Q: One isoleucine, on a loop of a sporulation related domain-containing protein from Pseudomonadota, sits at the centre of the site this nanobody is modelled to cover.

The target is: MQNTPAQSLGRYLITPLTRLTDSGQYAASVSIRRGMHDRIFRLIPRFDSAANAERYALAQGQHFVLNNQLA

The starting nanobody is: QVQLQESGGGLVQAGGSLRLSCAASGTSFRILEMGWYRQAPGKEREFVAAITRGGIPHYADSVKGRFTISRDNAKNTVYLQMNSLKPEDTAVYYCAVNALLPGSSHSTIYWGQGTQVTVSS

This is the structural model for those sequences.
Amino acid sequence: MQNTPAQSLGRYLITPLTRLTDSGQYAASVSIRRGMHDRIFRLIPRFDSAANAERYALAQGQHFVLNNQLA
Amino acid sequence: QVQLQESGGGLVQAGGSLRLSCAASGTSFRILEMGWYRQAPGKEREFVAAITRGGIPHYADSVKGRFTISRDNAKNTVYLQMNSLKPEDTAVYYCAVNALLPGSSHSTIYWGQGTQVTVSS
């Protein structure tokens, strides 16, 4: 798993995570941290590249924070 | 804690259409994503389509333009409209729901029991 730069959004730190699966496709997860609390979201889609998985994970993390889906 | 009920599978001729449904029920959960995977005999389970709470779809390349995913947030239900079906689409289709329970530090992906889709040539 490659380290991808985290993105700050307000008091949240959004970190995309990727993993190469057995099929040769990439799974995406997103870590959302606020203070000492970290939440991990495994995401449903699969991608042919780590870059696409990272881009999706960042976008979903932003949407989760902005749409108050963490509360 | 989350129960999934799939429906809509069956036998159809090539070029035909089917619509799959999956309703999520249970107590105290928040749905983040809903989607579909499929598994053909002797093959790995593969991603088909997913849709966010906001309605943003994402598709595997093999189904783009033929399949449409949608959701009804009031009913916690996801749909997969499958048009222009091919024999290669024959598989067991599994509903996937990514849900967050109160107090959890992780979301969890819940899976249905699967519904068979068979496309004859």
């Amino acid at each position: 798993m490659q380290n991808t730069p985290a993105q700050s959004l307000g008091r949240y730190l959004i970190t995309p995570l990727t993993r190469l699966t057995d099929s040769g496709q990439y799974a995406a997860s997103v870590s959302i941290r606020r203070g000492m609390h970290d939440r991990i979201f495994r995401l449903i889609p699969r991608f042919d590249s780590a870059a696409n998985a990272e881009r999706y994970a960042l976008a979903q993390g932003q949407h989760f924070v902005l749409n108050n889906q963490l509360a | 804690q989350v129960q999934l009920q799939e429906s809509g599978g069956g036998l159809v001729q090539a070029g035909g259409s089917l619509r799959l449904s999956c309703a999520a029920s249970g107590t105290s959960f928040r749905i983040l994503e809903m989607g579909w995977y499929r598994q053909a005999p002797g093959k790995e389970r593969e991603f088909v389509a997913a849709i966010t709470r906001g309605g943003i779809p994402h598709y595997a390349d093999s189904v783009k333009g033929r399949f449409t995913i949608s959701r009804d947030n009031a009913k916690n239900t996801v749909y997969l409209q499958m048009n222009s079906l091919k024999p290669e689409d024959t598989a067991v289709y599994y509903c996937a729901v990514n849900a967050l329970l109160p107090g959890s530090s992780h979301s969890t992906i819940y899976w249905g029991q699967g519904t068979q889709v068979t496309v004859s040539s």

What surrounds that isoleucine?

A: Target Ile44 lies against the binder's Glu33, Phe47, Ala50, Asn98 and Ile109, numbered sequentially rather than by an antibody scheme. Nearby, CDR3 runs along the target strand carrying Ile40 and Phe41. All structures and binding effects here are computed, not measured.

Q: Is Arg53Ser, in the binder's CDR2, neutral for binding?

A: No, it is predicted to be beneficial. Arginine rests against target Gln69, whereas serine hydrogen-bonds to Gln69 and His63. Binder Arg30 also gains a bond to the backbone of target Asn68. A short polar side chain seems to suit this end of the target's helix. This mutant becomes the parent sequence.

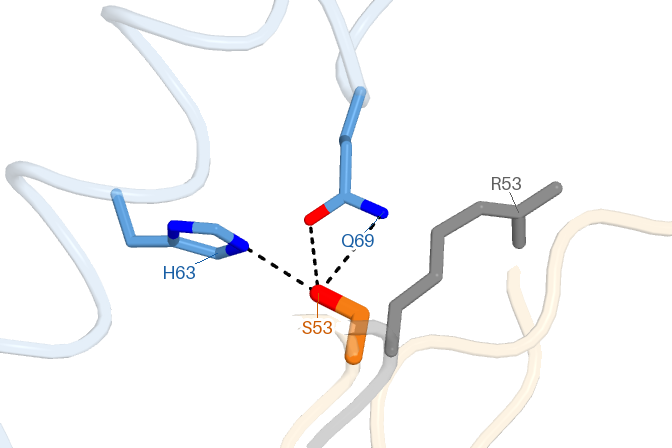
Arg53Ser beside target His63 and Gln69, with the old side chain gray, the new one orange and target residues blue. Throughout, dashed lines are the polar contacts of just the one model drawn; the text goes by what most predictions agree on, which may be fewer bonds.

Q: Does the Leu32Ile/His58Asp mutant bind less well than the parent sequence?

A: Yes, far less well in the prediction. In CDR1, Ile32 keeps target Phe41 and Phe64 but loses Gln69. In CDR2, histidine lies against target Pro45 and Phe47, which aspartate only grazes. Either loss could matter, and neither substitution is kept.

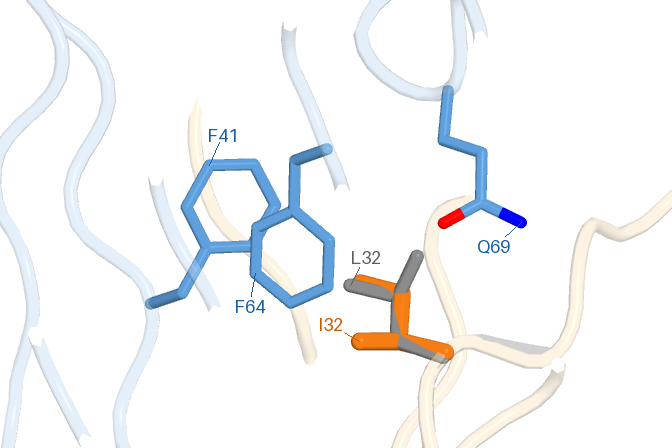
Leu32Ile with target Phe41, Phe64 and Gln69.

Q: Will Gly35Asn/Val97Leu let the binder engage the target more strongly?

A: No, predicted binding is much weaker. Both original residues, in CDR1 and CDR3, only brush target Ile44, and the mutant has no reliable placement. Larger side chains may crowd the nanobody's core or binding face, but no contacts are available to confirm that.

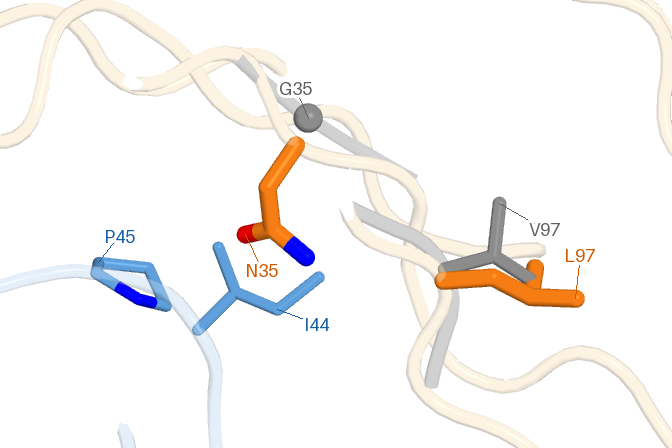
Gly35Asn/Val97Leu laid onto the parent's pose, with target Ile44 and Pro45.

Q: Does Arg30Thr/Glu33Phe bind more tightly than the parent sequence does?

A: No, it is expected to bind far less tightly. In the parent's CDR1, Arg30 bonds to the backbone of target Asn68 and Gln69, while Glu33 bonds to target Tyr56 and the Ile44 backbone. A phenylalanine side chain cannot make those hydrogen bonds, and threonine has little reach. The mutant's pose is uncertain, so the blame cannot be divided.

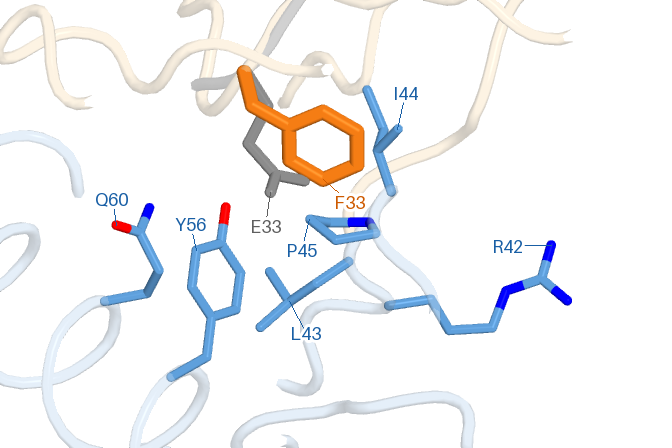
Glu33Phe laid onto the parent's pose, near target Leu43, Ile44 and Tyr56.

Q: Is Ala50Tyr/Thr52Ser/Ser53Asp, all in CDR2, a neutral change?

A: No, it is computed to be strongly detrimental. Tyr50 bonds to target Tyr56 but gives up alanine's contact with Ile44. Ser52 loses threonine's contact with target Gln60, while Asp53 keeps the bonds to His63 and Gln69. Binder Tyr37 also loses its bond to target Arg46. The bulky tyrosine may displace its neighbours, though its effect is not isolated.

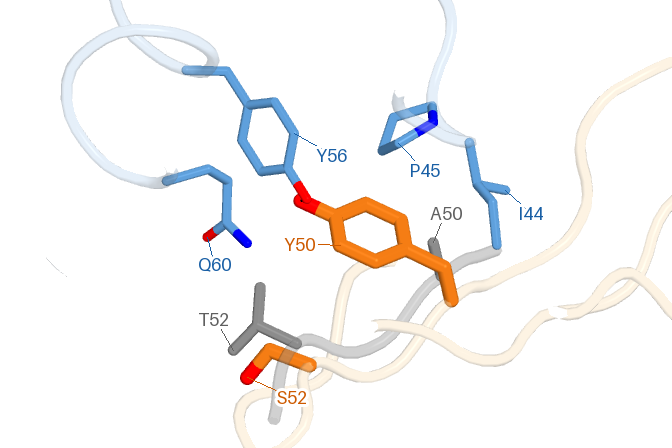
Ala50Tyr/Thr52Ser with target Ile44, Pro45, Tyr56 and Gln60.

Q: Does Met34Ala/Pro102Leu/Ser105Asp bind less well than the parent sequence?

A: No, about as well by prediction, and the parent stays. Binder position 34 only skims target Ile44, and position 102 has no lasting contact before or after. Asp105 trades a backbone bond with target Ile40 for one with Arg39. These look like peripheral changes, although binder Phe47 and Ala50 slip off Ile44.

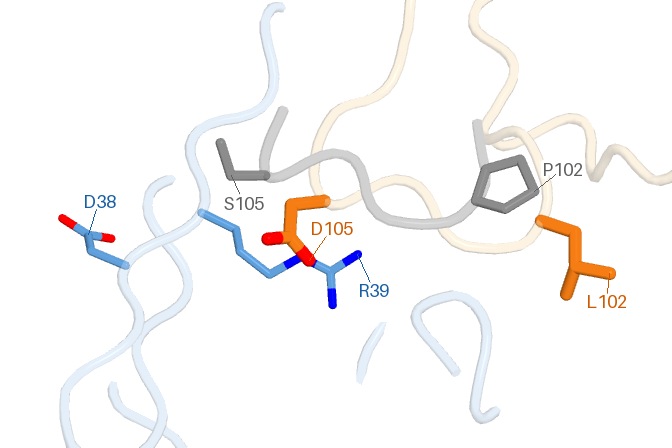
Ser105Asp and Pro102Leu with target Asp38 and Arg39.

Q: Will Glu33Asp alone let the binder engage more strongly?

A: No, about as strongly in the model, so it is not adopted. Aspartate loses touch with target Leu43 but preserves the bonds to Tyr56 and the Ile44 backbone. That suggests the carboxylate matters more than side-chain length here.

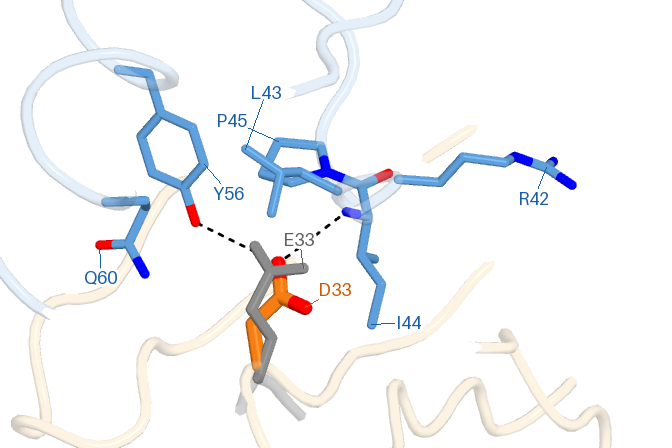
Glu33Asp with target Leu43, Ile44 and Tyr56.

Q: Does His58Leu/Ser105Asp bind more tightly than the parent sequence?

A: Yes, it is predicted to bind more tightly. Leu58 retains histidine's contacts with target Pro45 and Phe47 and adds Tyr56, a plausible fit of a nonpolar side chain among rings. Asp105 keeps the backbone pairing with target Ile40 and adds a hydrogen bond to His37. Either could contribute, and both enter the parent sequence.

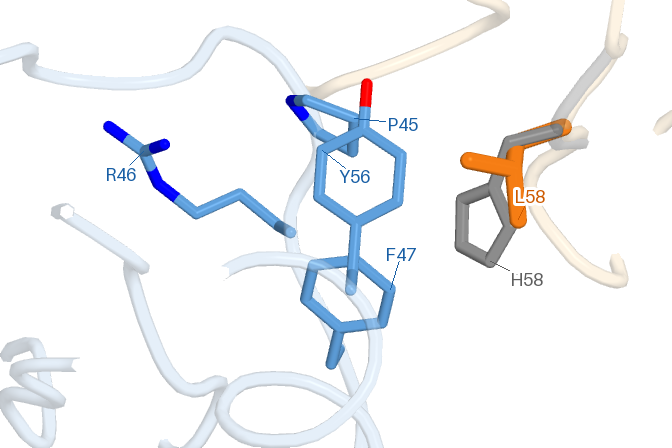
His58Leu with target Pro45, Phe47 and Tyr56.

Q: Is Leu32Ile/Glu33Asp/His106Tyr neutral as far as binding goes?

A: No, it is modelled as detrimental. Ile32 again loses target Gln69, and this time Asp33 loses the Tyr56 bond as well as contact with Leu43. In CDR3, Tyr106 leans on target Ile40 as histidine does, apparently offering nothing in compensation.

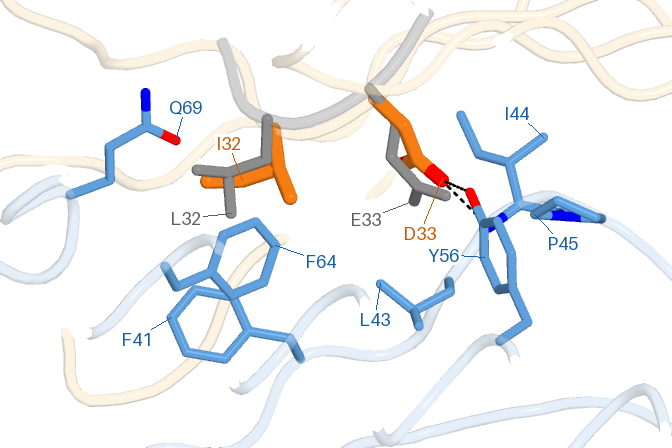
Glu33Asp and Leu32Ile with target Phe41, Ile44, Tyr56, Phe64 and Gln69.

Q: Does the Glu33Phe single mutant bind less well than the parent sequence?

A: Yes, predicted binding is far poorer, with no dependable pose. Here the substitution stands alone, so it is sufficient for the loss. The likely reason is that a large nonpolar ring replaces the hydrogen-bond partner of target Tyr56 and the Ile44 backbone.

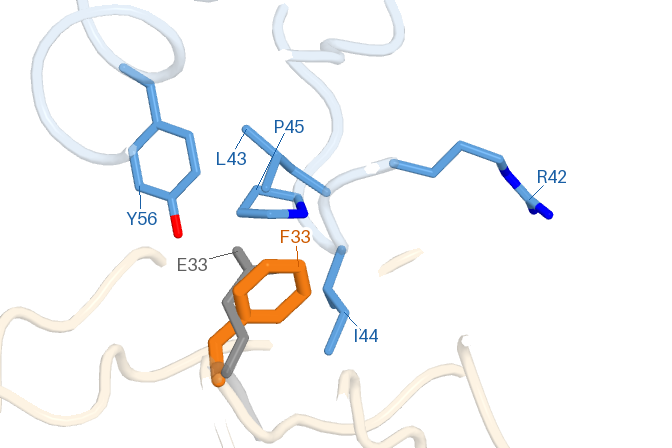
Glu33Phe laid onto the parent's pose, beside target Ile44, Pro45 and Tyr56.

Q: Will Glu33Asp/His106Tyr let the binder engage more strongly?

A: No, less strongly by prediction, even with binder Leu32 intact. Asp33 again lacks the contact with target Leu43 and the bond to Tyr56, while Tyr106 stays against Ile40. Aspartate keeps that bond in the neutral single mutant, so its absence may matter, but Tyr106 and the changed parent could each be responsible.

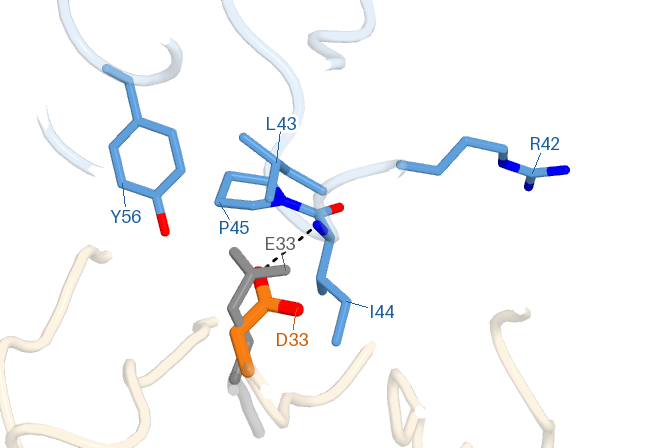
Glu33Asp with target Arg42, Leu43, Ile44 and Tyr56.

Q: Does Gly54Ser bind more tightly than the parent sequence does?

A: No, about as tightly in the model, so glycine stays. Either residue at this CDR2 position makes only glancing contact with target His63, and the added hydroxyl finds no steady partner on the target.

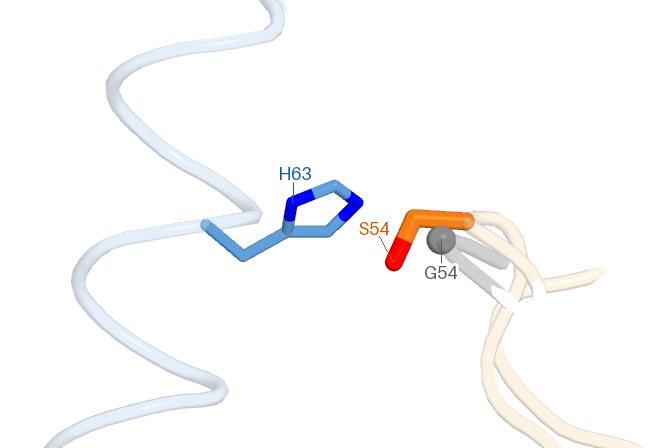
Gly54Ser beside target His63.

Q: Is Glu33Asp/Met34Ala/Leu58Asp a neutral change?

A: No, it is predicted to be beneficial, and all three join the parent sequence. Asp33 keeps glutamate's contacts, also nestles against target Tyr56, and bonds through its backbone to Gln60. That helix residue now also touches binder Leu32 and hydrogen-bonds with binder Ser53. Ala34 still hardly reaches target Ile44, and Asp58 keeps target Phe47 and Tyr56 but loses Pro45.

A closer fit to the helix may outweigh lost bonds to target Arg46 and Ile40. Each of these new residues also appears in an earlier mutant that brings no gain, so the benefit seems to depend on context.

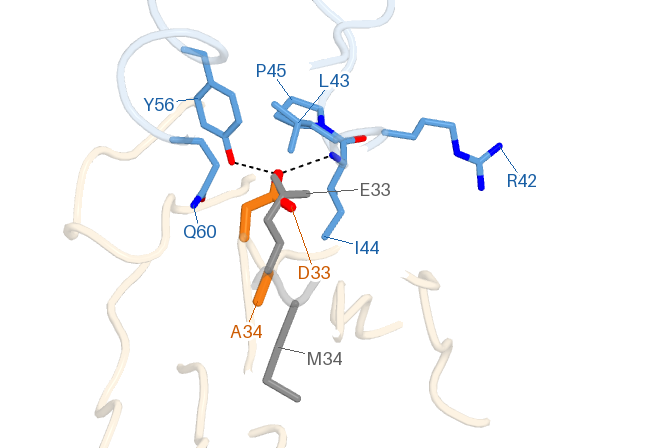
Glu33Asp/Met34Ala with target Leu43, Ile44, Tyr56 and Gln60.

Q: Does Leu32Ile/Asp33Glu/His106Glu bind less well than this parent sequence?

A: Yes, it is expected to bind much less well. Ile32 and Glu33 both lose target Gln60, Glu33 also loses Tyr56, and binder Ser53 no longer bonds to target Gln60 or His63. Binder position 106 has little contact either way. The hold on the helix appears to loosen, though no single substitution can be blamed.

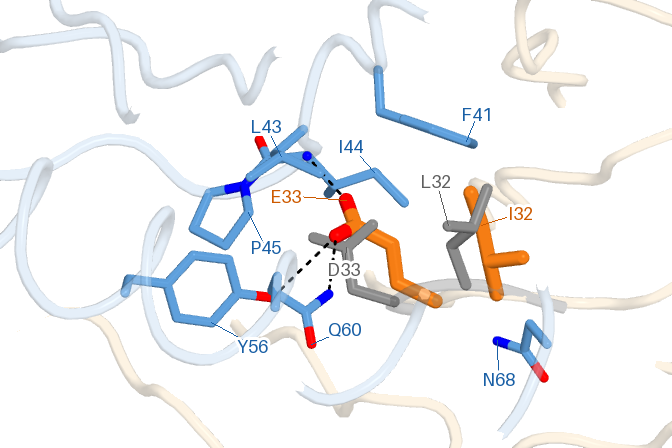
Asp33Glu and Leu32Ile with target Phe41, Ile44, Tyr56 and Gln60.

Q: Will Arg30Ser/Asp33Ile let the binder engage more strongly?

A: No, far less strongly by prediction, and no trustworthy pose emerges. In this parent, Arg30 only brushes target Asn68, whereas the Asp33 side chain bonds to Tyr56 and the Ile44 backbone. Isoleucine cannot replace those bonds, making it the likelier cause, in line with phenylalanine at this position.

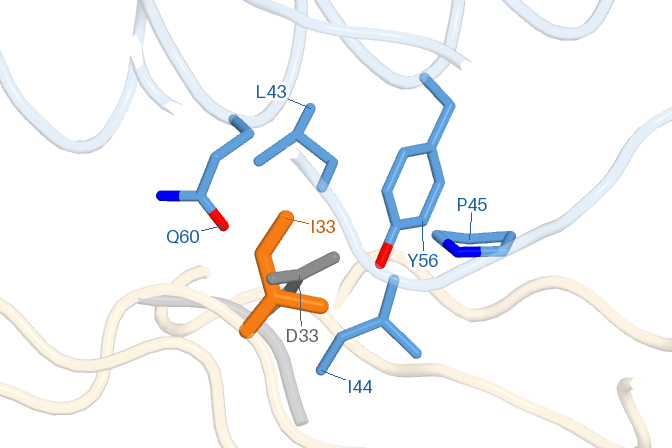
Asp33Ile laid onto the parent's pose, with target Ile44, Tyr56 and Gln60.

Q: Does Leu32Gln/Ser53Thr/Ser107Phe bind more tightly than the parent sequence?

A: No, computed binding is far weaker, and the complex cannot be modelled with confidence. Glutamine puts a polar group where leucine meets target Phe41 and Phe64. Threonine adds a branch where serine bonds to target Gln60 and His63, and Phe107 adds bulk where a small CDR3 serine touches target Phe41. Any of these could disturb the fit.

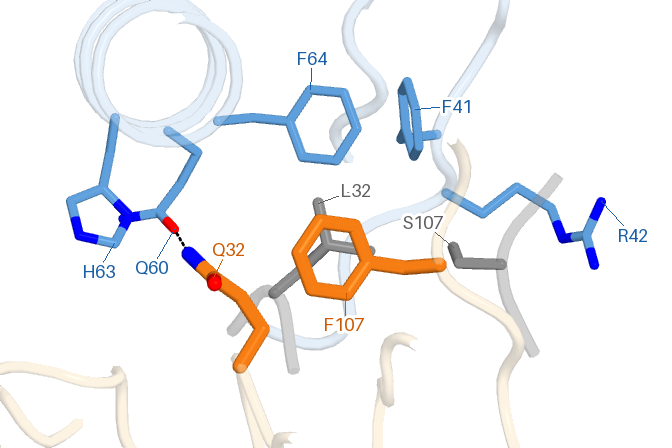
Leu32Gln/Ser107Phe with target Phe41, Gln60, His63 and Phe64.

Q: Which design comes out best overall?

A: The one carrying Glu33Asp/Met34Ala/Arg53Ser/His58Asp/Ser105Asp relative to the start. It is predicted to bind far better than the starting nanobody, with a confidently modelled interface.

Its sequence is: QVQLQESGGGLVQAGGSLRLSCAASGTSFRILDAGWYRQAPGKEREFVAAITSGGIPDYADSVKGRFTISRDNAKNTVYLQMNSLKPEDTAVYYCAVNALLPGSDHSTIYWGQGTQVTVSS

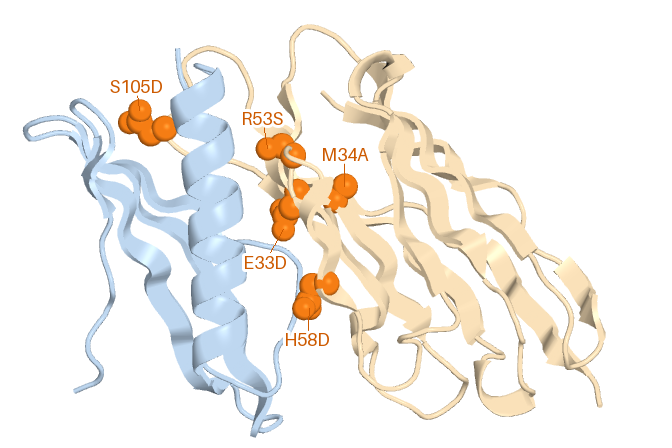
The whole final complex, with the target pale blue, the binder pale orange and side chains that differ from the start as orange spheres.

Q: What does this target want from a binder?

A: The predictions favor enclosing target Ile44 with binder Tyr37, Ala50, Ala96, Asn98 and Ile109, and placing a carboxylate at binder position 33 to bond with target Tyr56 and the Ile44 backbone. Whether aspartate or glutamate serves better depends on the surrounding sequence.

They also favor nonpolar binder Leu32 and Leu100 against target Phe41 and Phe64, and a small polar Ser53 bonding to target Gln60 and His63. Binder position 58 can meet target Phe47 and Tyr56 with leucine or, in a suitable context, aspartate, while binder Asp105 reaches target His37.

The clearest thing to avoid is a hydrophobic residue at binder position 33. Replacing binder Leu32, or adding bulk at 35, 50, 97 or 107, also accompanies poorer predicted binding, though only in mutants with several substitutions.